# Substitutions in a minibinder against an HD domain-containing protein

The target is an HD domain-containing protein from Planctomycetia.

Target sequence: MYLTPDGLRTAVPAGPADVPLSQGDILDDCQLVFWADETSEIAEQDKPHSTLARVIILTQACDLANEKTSRAVVAVVHDAGELVRTGRVKEKFIRDNVRRGQVYGWYFLPAHDSCPSFPESLVDLRDLHTIPLALLRGLKARGKHVCRLVTPYREHLAQHFSTTYSRIGLPEPYGTLD

Starting binder sequence: GREITAEDALEKMAAMRDAFKRGNYEDLARDTREFLRALEQLSDEEYERFMREFREAFRRAERYLRR

In silico complex, binder last:
């Protein structure tokens, strides 16, 4: 499935192991851990559940580099073709709305020929997780750091995140037109 | 206290909204950083509470923003 014009470059391959993690880094096989409350049909015990996901780092680079945090905020990255195939999102909606930056909560990533196994993808800005930095660094050390978004796309992602969460805002969205 | 709550994270979102409505993008960048920091500090329980509130707020906002 090809929703993007040829020749777009939104990312570069992961750098050497000694390059610090940064906002816009995409990692594979990130373990997401959650407790069985609402989604599990088999809530046998207080046993944690986990899954592996592709994630993108949202935590700002200066906070990562200055070690001001022991955890980072990440968003889940979905294969766009899989979302269409499973009926979670329609292809037309991605093509006409999400790709144009018009949809809160979704950010489109084109496929990358230079990044192996990186299909057209959607960042789910409503599916955030906090992950220990040690876990993310371990993923990078094991070769799971797929790529890093480049300028201006990493800045666009950050702005789209800010806009999404600013407009959703607290308990009563204002109906004012500006 | 010493623990950040879901309410603290929601307050940071409100600050982001206020900065956005004023068109003050320096404040928006700072408030977004503060919001991310709040999320980074939430316990698993408080994070789940935050996400429940966020999902509800998103559903309400989507209804208003479709106009």
């Amino acid at each position: 499935m090809y929703l993007t014009p040829d020749g777009l470059r939104t990312a570069v391959p992961a750098g050497p192991a000694d390059v610090p993690l940064s906002q816009g880094d995409i990692l594979d096989d990130c373990q997401l851990v959650f407790w069985a409350d609402e989604t599990s049909e088999i809530a046998e015990q207080d046993k944690p559940h986990s899954t592996l996901a592709r994630v993108i780092i949202l935590t700002q680079a200066c906070d990562l580099a200055n070690e001001k945090t022991s955890r980072a905020v990440v968003a889940v990255v979905h294969d766009a073709g899989e979302l269409v195939r499973t009926g979670r999102v329609k292809e037309k909606f991605i093509r006409d709305n999400v790709r144009r930056g018009q949809v809160y909560g979704w950010y489109f990533l084109p496929a990358h020929d230079s990044c192996p196994s990186f299909p057209e993808s959607l960042v789910d800005l409503r599916d955030l997780h906090t992950i220990p930095l040690a876990l993310l660094r371990g993923l990078k050390a094991r070769g799971k750091h797929v790529c890093r978004l480049v300028t201006p796309y990493r800045e666009h992602l950050a702005q789209h995140f800010s806009t999404t969460y600013s407009r959703i805002g607290l308990p009563e969205p204002y109906g004012t037109l500006d | 206290g010493r623990e950040i709550t879901a309410e603290d994270a929601l307050e940071k979102m409100a600050a982001m909204r206020d900065a956005f409505k004023r068109g003050n993008y320096e404040d928006l960048a700072r408030d977004t950083r503060e919001f991310l920091r709040a999320l980074e500090q939430l316990s698993d329980e408080e994070y789940e509470r935050f996400m429940r509130e966020f999902r509800e707020a998103f559903r309400r906002a989507e209804r208003y923003l479709r106009r």

All structures and binding changes here are computed predictions, not laboratory measurements.

## 1. Phe35Ala

Would you expect Phe35Ala to loosen the starting binder's hold on the target?

Prediction: Yes, it loosens. Phe35, on binder helix 2, rests against target Phe161 and Tyr165. The variant cannot be placed reliably, but losing that aromatic packing is a plausible cause. The starting binder remains the template, the best design so far.

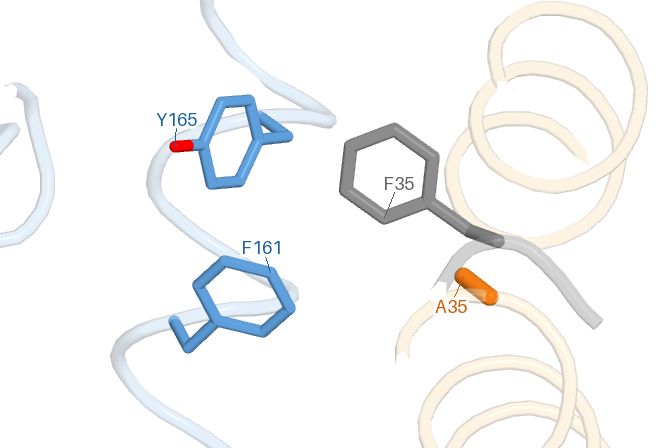
Phe35Ala beside target Phe161 and Tyr165, with the old side chain gray, the new one orange and target residues blue. These views use one predicted model apiece and draw its polar contacts as dashes; only those that persist from model to model count as bonds in the text.

## 2. Arg55Tyr

What would you expect if Arg55Tyr were applied to the template?

Prediction: Weaker binding, probably. Arg55, on binder helix 3, has no steady partner on the target, and the variant's placement is uncertain, so contacts do not explain the loss.

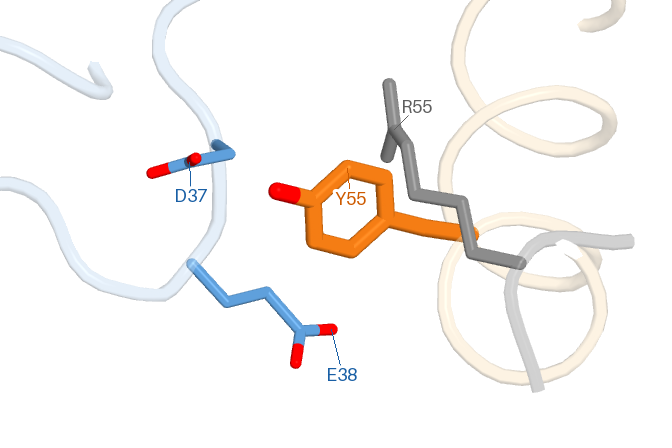
Arg55Tyr with target Asp37 and Glu38.

## 3. Ala57Glu

How does the Ala57Glu variant bind compared with the template?

Prediction: It binds more weakly. Ala57, on binder helix 3, just grazes target Ile168 and Gly169. No dependable pose emerges, but a larger, charged side chain may suit that nonpolar spot poorly.

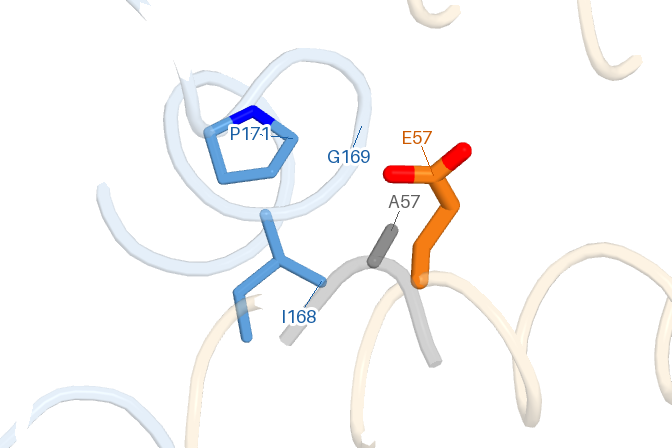
Ala57Glu with target Ile168, Gly169 and Pro171.

## 4. Phe35Leu

Is it true that Phe35Leu would leave binding unaffected?

Prediction: No, binding drops, and the pose is uncertain. Leucine is hydrophobic but lacks a flat ring, suggesting that greasiness alone does not satisfy target Phe161 and Tyr165.

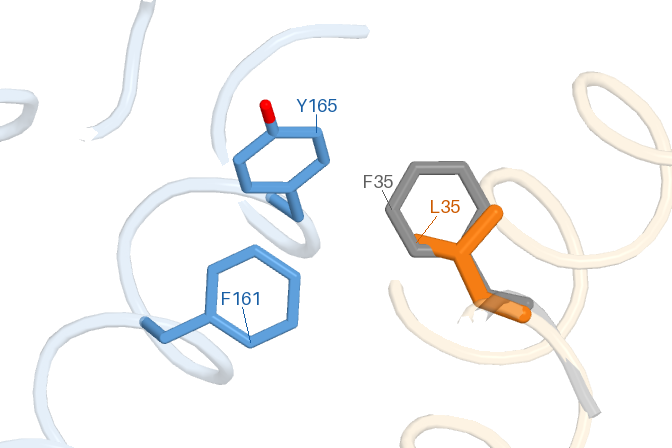
Phe35Leu with target Phe161 and Tyr165.

## 5. Phe20Gly

Would you expect Phe20Gly to loosen the binder's hold?

Prediction: No, the hold is about the same. Phe20, on binder helix 1, lies against target Thr163, Ser166 and Arg167. Glycine gives up this packing, which therefore seems dispensable. The template keeps Phe20, since only improvements carry forward.

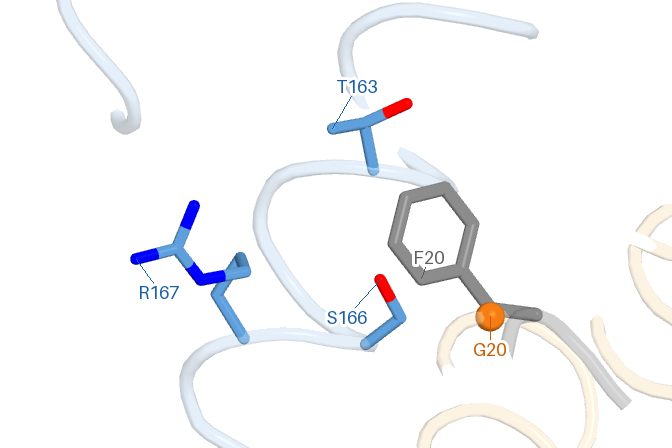
Phe20Gly with target Thr163, Ser166 and Arg167.

## 6. Phe35Tyr

What would you expect from applying Phe35Tyr?

Prediction: Much weaker binding, with no reliable pose. Tyrosine keeps the ring but adds a hydroxyl, which may lack room or a hydrogen-bond partner beside target Phe161 and Tyr165.

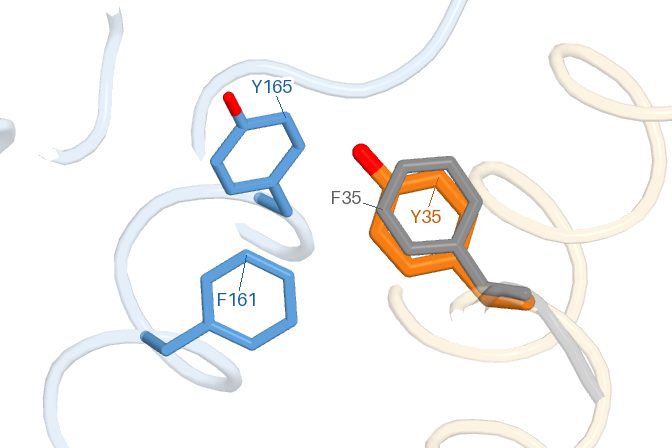
Phe35Tyr laid onto the earlier design's pose, with target Phe161 and Tyr165.

## 7. Glu40Met

How does the Glu40Met variant compare with the template?

Prediction: It binds far more tightly and becomes the template. Glu40, on binder helix 2, hydrogen-bonds to target Thr59 and packs against Thr59, Thr69 and Val73. Methionine forgoes the hydrogen bond and settles against target Thr59 and Ala72. An uncharged chain may sit more easily on this partly nonpolar patch, at least in this template.

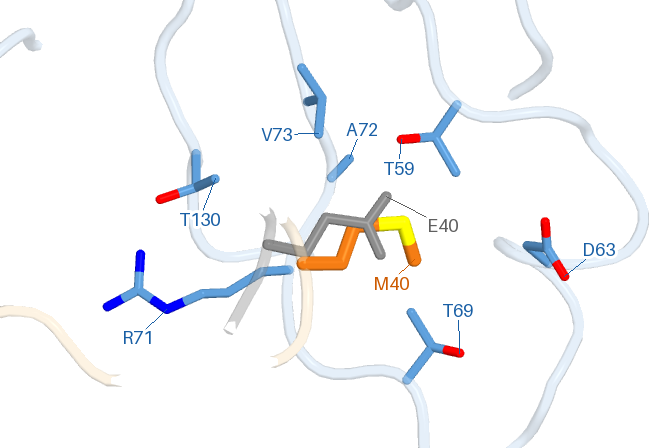
Glu40Met with target residues including Thr59, Thr69, Ala72 and Val73.

## 8. Tyr47Phe

Is it true that Tyr47Phe would leave binding unaffected?

Prediction: No, binding rises, and the template now carries Glu40Met + Tyr47Phe. Tyr47, on binder helix 3, hydrogen-bonds to the backbone of target Leu128 and touches Thr130. Without its hydroxyl, the ring lies along target Leu128, His129 and Thr130.

Helix 3 may then seat better: binder Met51 gains contact with target Leu128, binder Phe58 meets target Tyr104, and binder Arg55 hydrogen-bonds to target Arg126's backbone. These gains apparently outweigh contacts lost by binder Met16, Phe20 and Leu39.

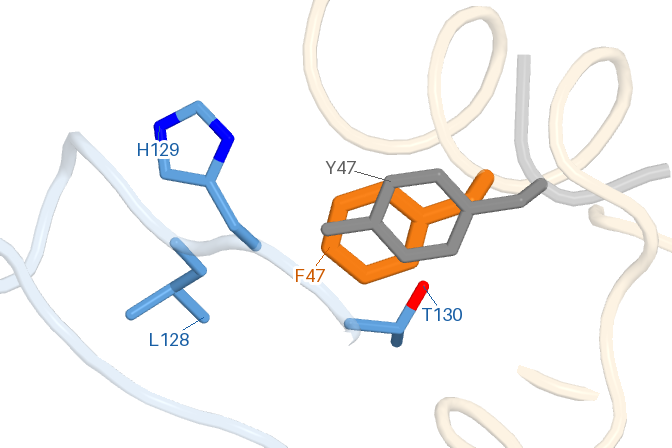
Tyr47Phe with target Leu128, His129 and Thr130.

## 9. Arg17His

Would you expect Arg17His to weaken the binder's grip?

Prediction: No, the grip hardly changes. Arg17, on binder helix 1, only brushes target Ser166, Gly169 and Leu170. Histidine hydrogen-bonds to that serine's backbone and leans on the leucine, without evident benefit.

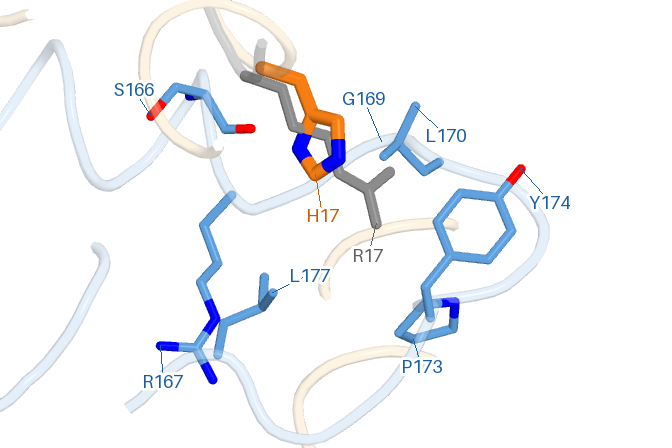
Arg17His with target residues including Ser166, Gly169 and Leu170.

## 10. Met13Ala

What would you expect if the template received Met13Ala?

Prediction: Weaker binding, likely. Met13, on binder helix 1, packs against target Tyr165, which alanine does not reach. Binder Leu10 also loses target Leu170, and binder Met40 and Phe58 shed some packing, so the long side chain may steady the wider interface.

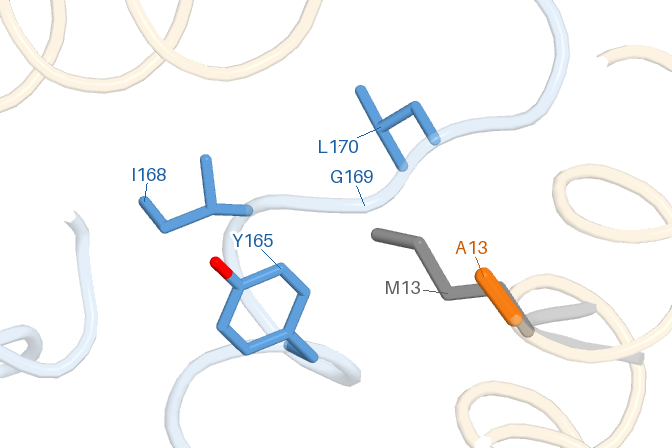
Met13Ala with target Tyr165, Ile168, Gly169 and Leu170.

## 11. Tyr64Glu

How does the Tyr64Glu variant bind relative to the template?

Prediction: About as well. Neither side chain at this position on binder helix 3 engages the target steadily, which probably explains why the added charge is tolerated.

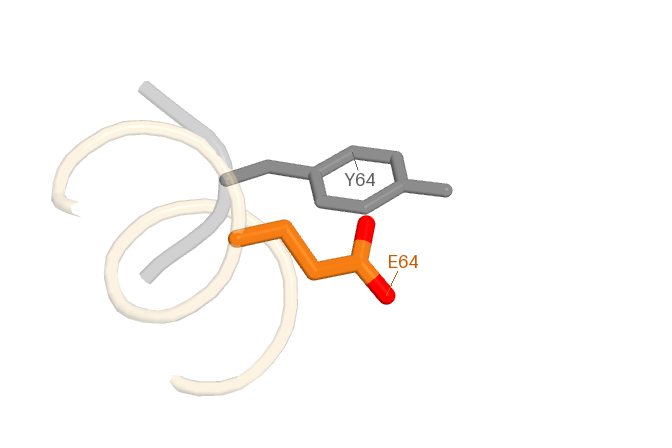
Tyr64Glu, with no target residue close enough to draw.

## 12. Lys21Arg

Is it true that Lys21Arg would make no difference to binding?

Prediction: Yes, essentially none. Lys21, on binder helix 1, makes no lasting target contact. Arginine keeps the charge and reaches target Leu170, but that contact seems to add little.

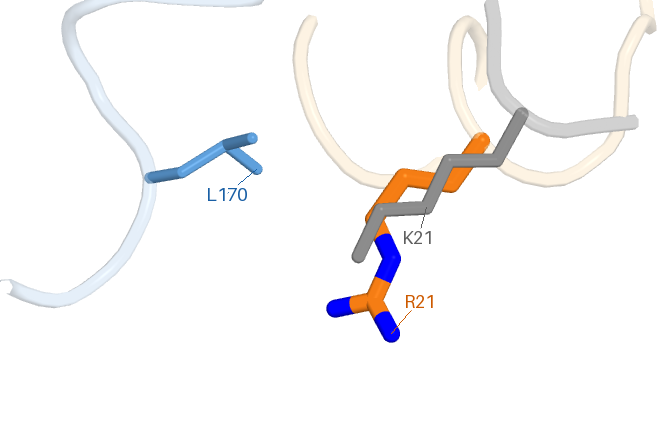
Lys21Arg with target Leu170.

## 13. Glu45Arg

Would you expect Glu45Arg to loosen the binder's hold?

Prediction: No, it stays much the same. This reverses a charge on binder helix 3, but neither residue has a steady target partner, so presumably little depends on it.

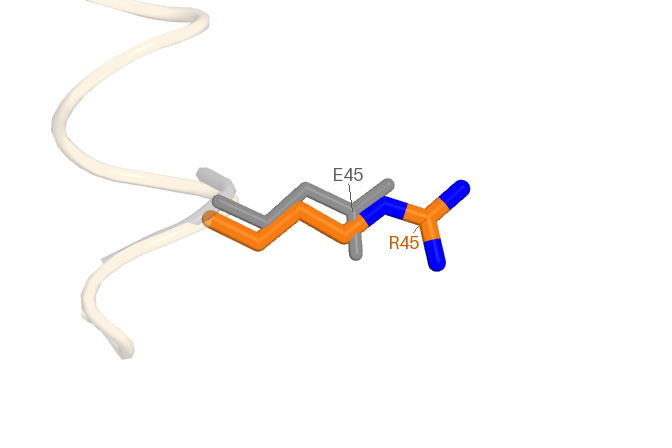
Glu45Arg, with no target residue near enough to show.

## 14. Arg17Lys

What would you expect from applying Arg17Lys?

Prediction: Roughly unchanged binding. Like arginine, lysine is positive and merely skims target Ser166 and Leu170. Together with the histidine variant, this suggests a tolerant position.

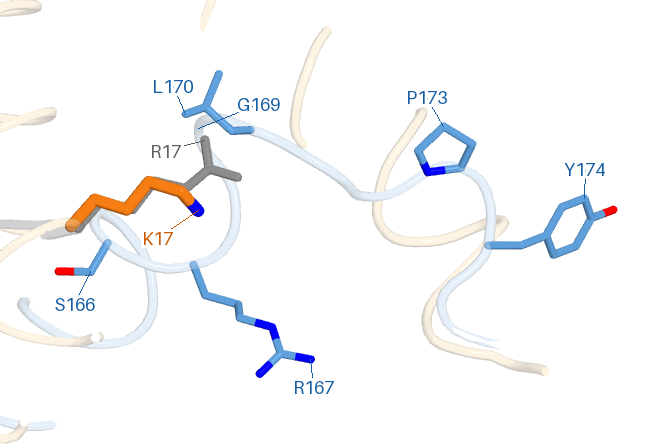
Arg17Lys with target residues including Ser166, Gly169 and Leu170.

## 15. Met40Glu

How does the Met40Glu variant compare with the template?

Prediction: It binds about equally, and the template keeps Met40. Glutamate trades packing against target Ala72 and Val73 for contact with Thr69 and a hydrogen bond to Thr59. It also sits near the like-charged target Asp63, which loses its salt bridge to binder Arg33.

Undoing a large predicted gain thus costs little once binder Phe47 is present. The two substitutions' benefits appear to overlap, though the contacts do not show why.

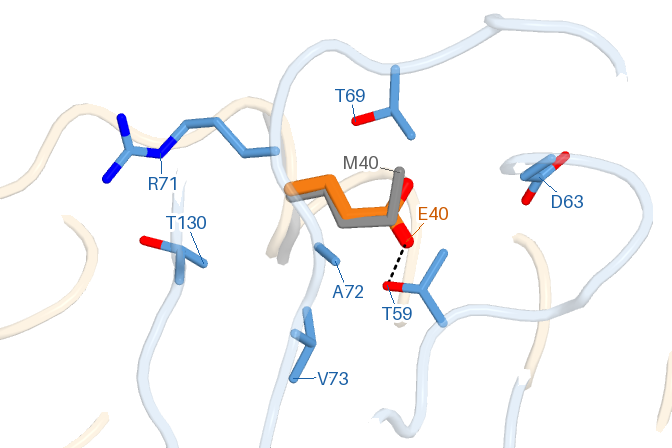
Met40Glu with target residues including Thr59, Asp63, Thr69, Ala72 and Val73.

## 16. Arg55Asn

Is it true that Arg55Asn would leave binding unaffected?

Prediction: Yes, essentially. In this template, binder Arg55 forms a salt bridge with target Asp127 and hydrogen-bonds to the backbone of target Arg126. Asparagine loses the bridge but keeps the backbone bond and adds hydrogen bonding to the same arginine, which may compensate.

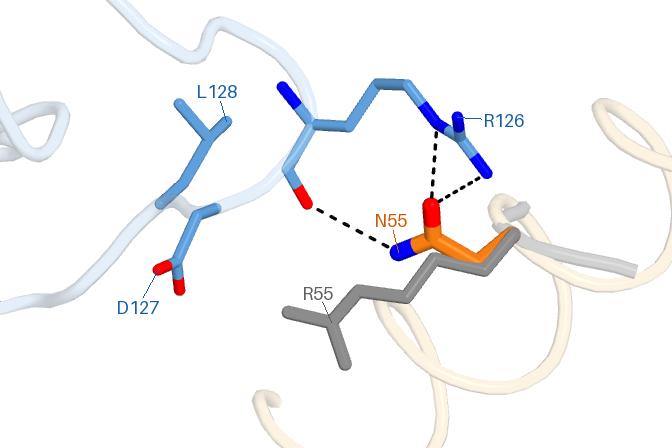
Arg55Asn with target Arg126, Asp127 and Leu128.

## 17. Arg60Tyr

Would you expect Arg60Tyr to weaken the binder's grip?

Prediction: No, it is about the same. Arg60, on binder helix 3, has no consistent target contact. Tyrosine reaches Leu177 near the target's C-terminus, a contact perhaps too peripheral to matter.

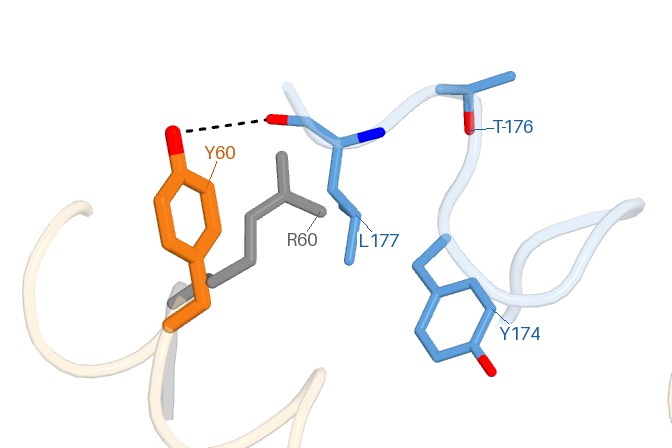
Arg60Tyr with target Tyr174, Thr176 and Leu177.

## 18. Phe47Gln

What would you expect if Phe47Gln were applied to the template?

Prediction: Far weaker binding. Glutamine keeps contact with target Thr130 but loses the ring's packing against Leu128 and His129. The binder shifts and, despite new contacts from its Met40 and Arg55, its Met13, Arg33 and Phe35 lose interactions with target Tyr165, Asp63 and Phe161, respectively. The ring appears to anchor the pose as a flexible polar chain cannot.

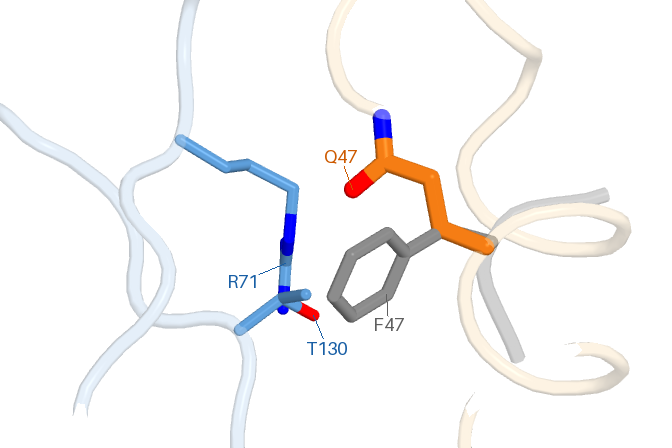
Phe47Gln with target Arg71 and Thr130, the old binder laid onto the new pose.

## What this target wants from a binder

The best design is Glu40Met + Tyr47Phe, which has a confidently modelled interface and is predicted to bind far more tightly than the start.

Final sequence: GREITAEDALEKMAAMRDAFKRGNYEDLARDTREFLRALMQLSDEEFERFMREFREAFRRAERYLRR

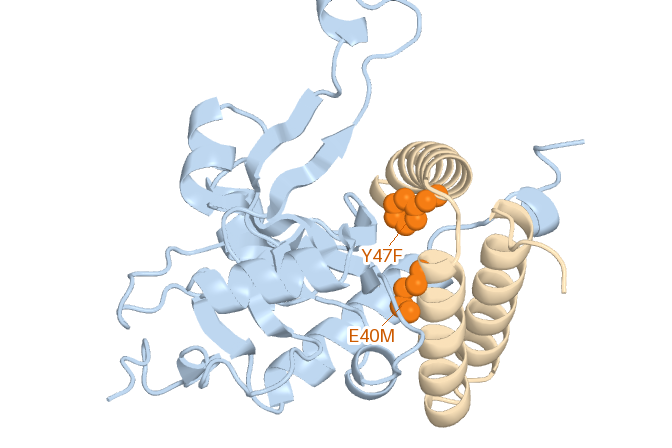
The final complex, target pale blue and binder pale orange, with the Glu40Met + Tyr47Phe side chains as orange spheres.

The predictions favor hydrophobic anchors on all three binder helices: Met13 against target Tyr165, Phe35 against target Phe161 and Tyr165, and Phe47 along the target strand from Leu128 to Thr130. Phenylalanine outperforms every alternative tried at 35 and 47, including tyrosine. Methionine at binder position 40 helps greatly alongside Tyr47 but matters little alongside Phe47.

In the final model, binder Leu36, Phe54 and Phe58 add packing, and binder Arg33 and Arg37 pair with target Asp63, although no variant tests these positions.

The predictions disfavor trimming binder Met13 to alanine, shrinking Phe35 or adding a hydroxyl to it, and placing glutamine at 47. Tyrosine at 55 and glutamate at 57 also fare poorly in the starting binder. Binder positions 17, 20, 21, 45, 60 and 64 tolerate the substitutions tried, but none improves predicted binding, even where new contacts form.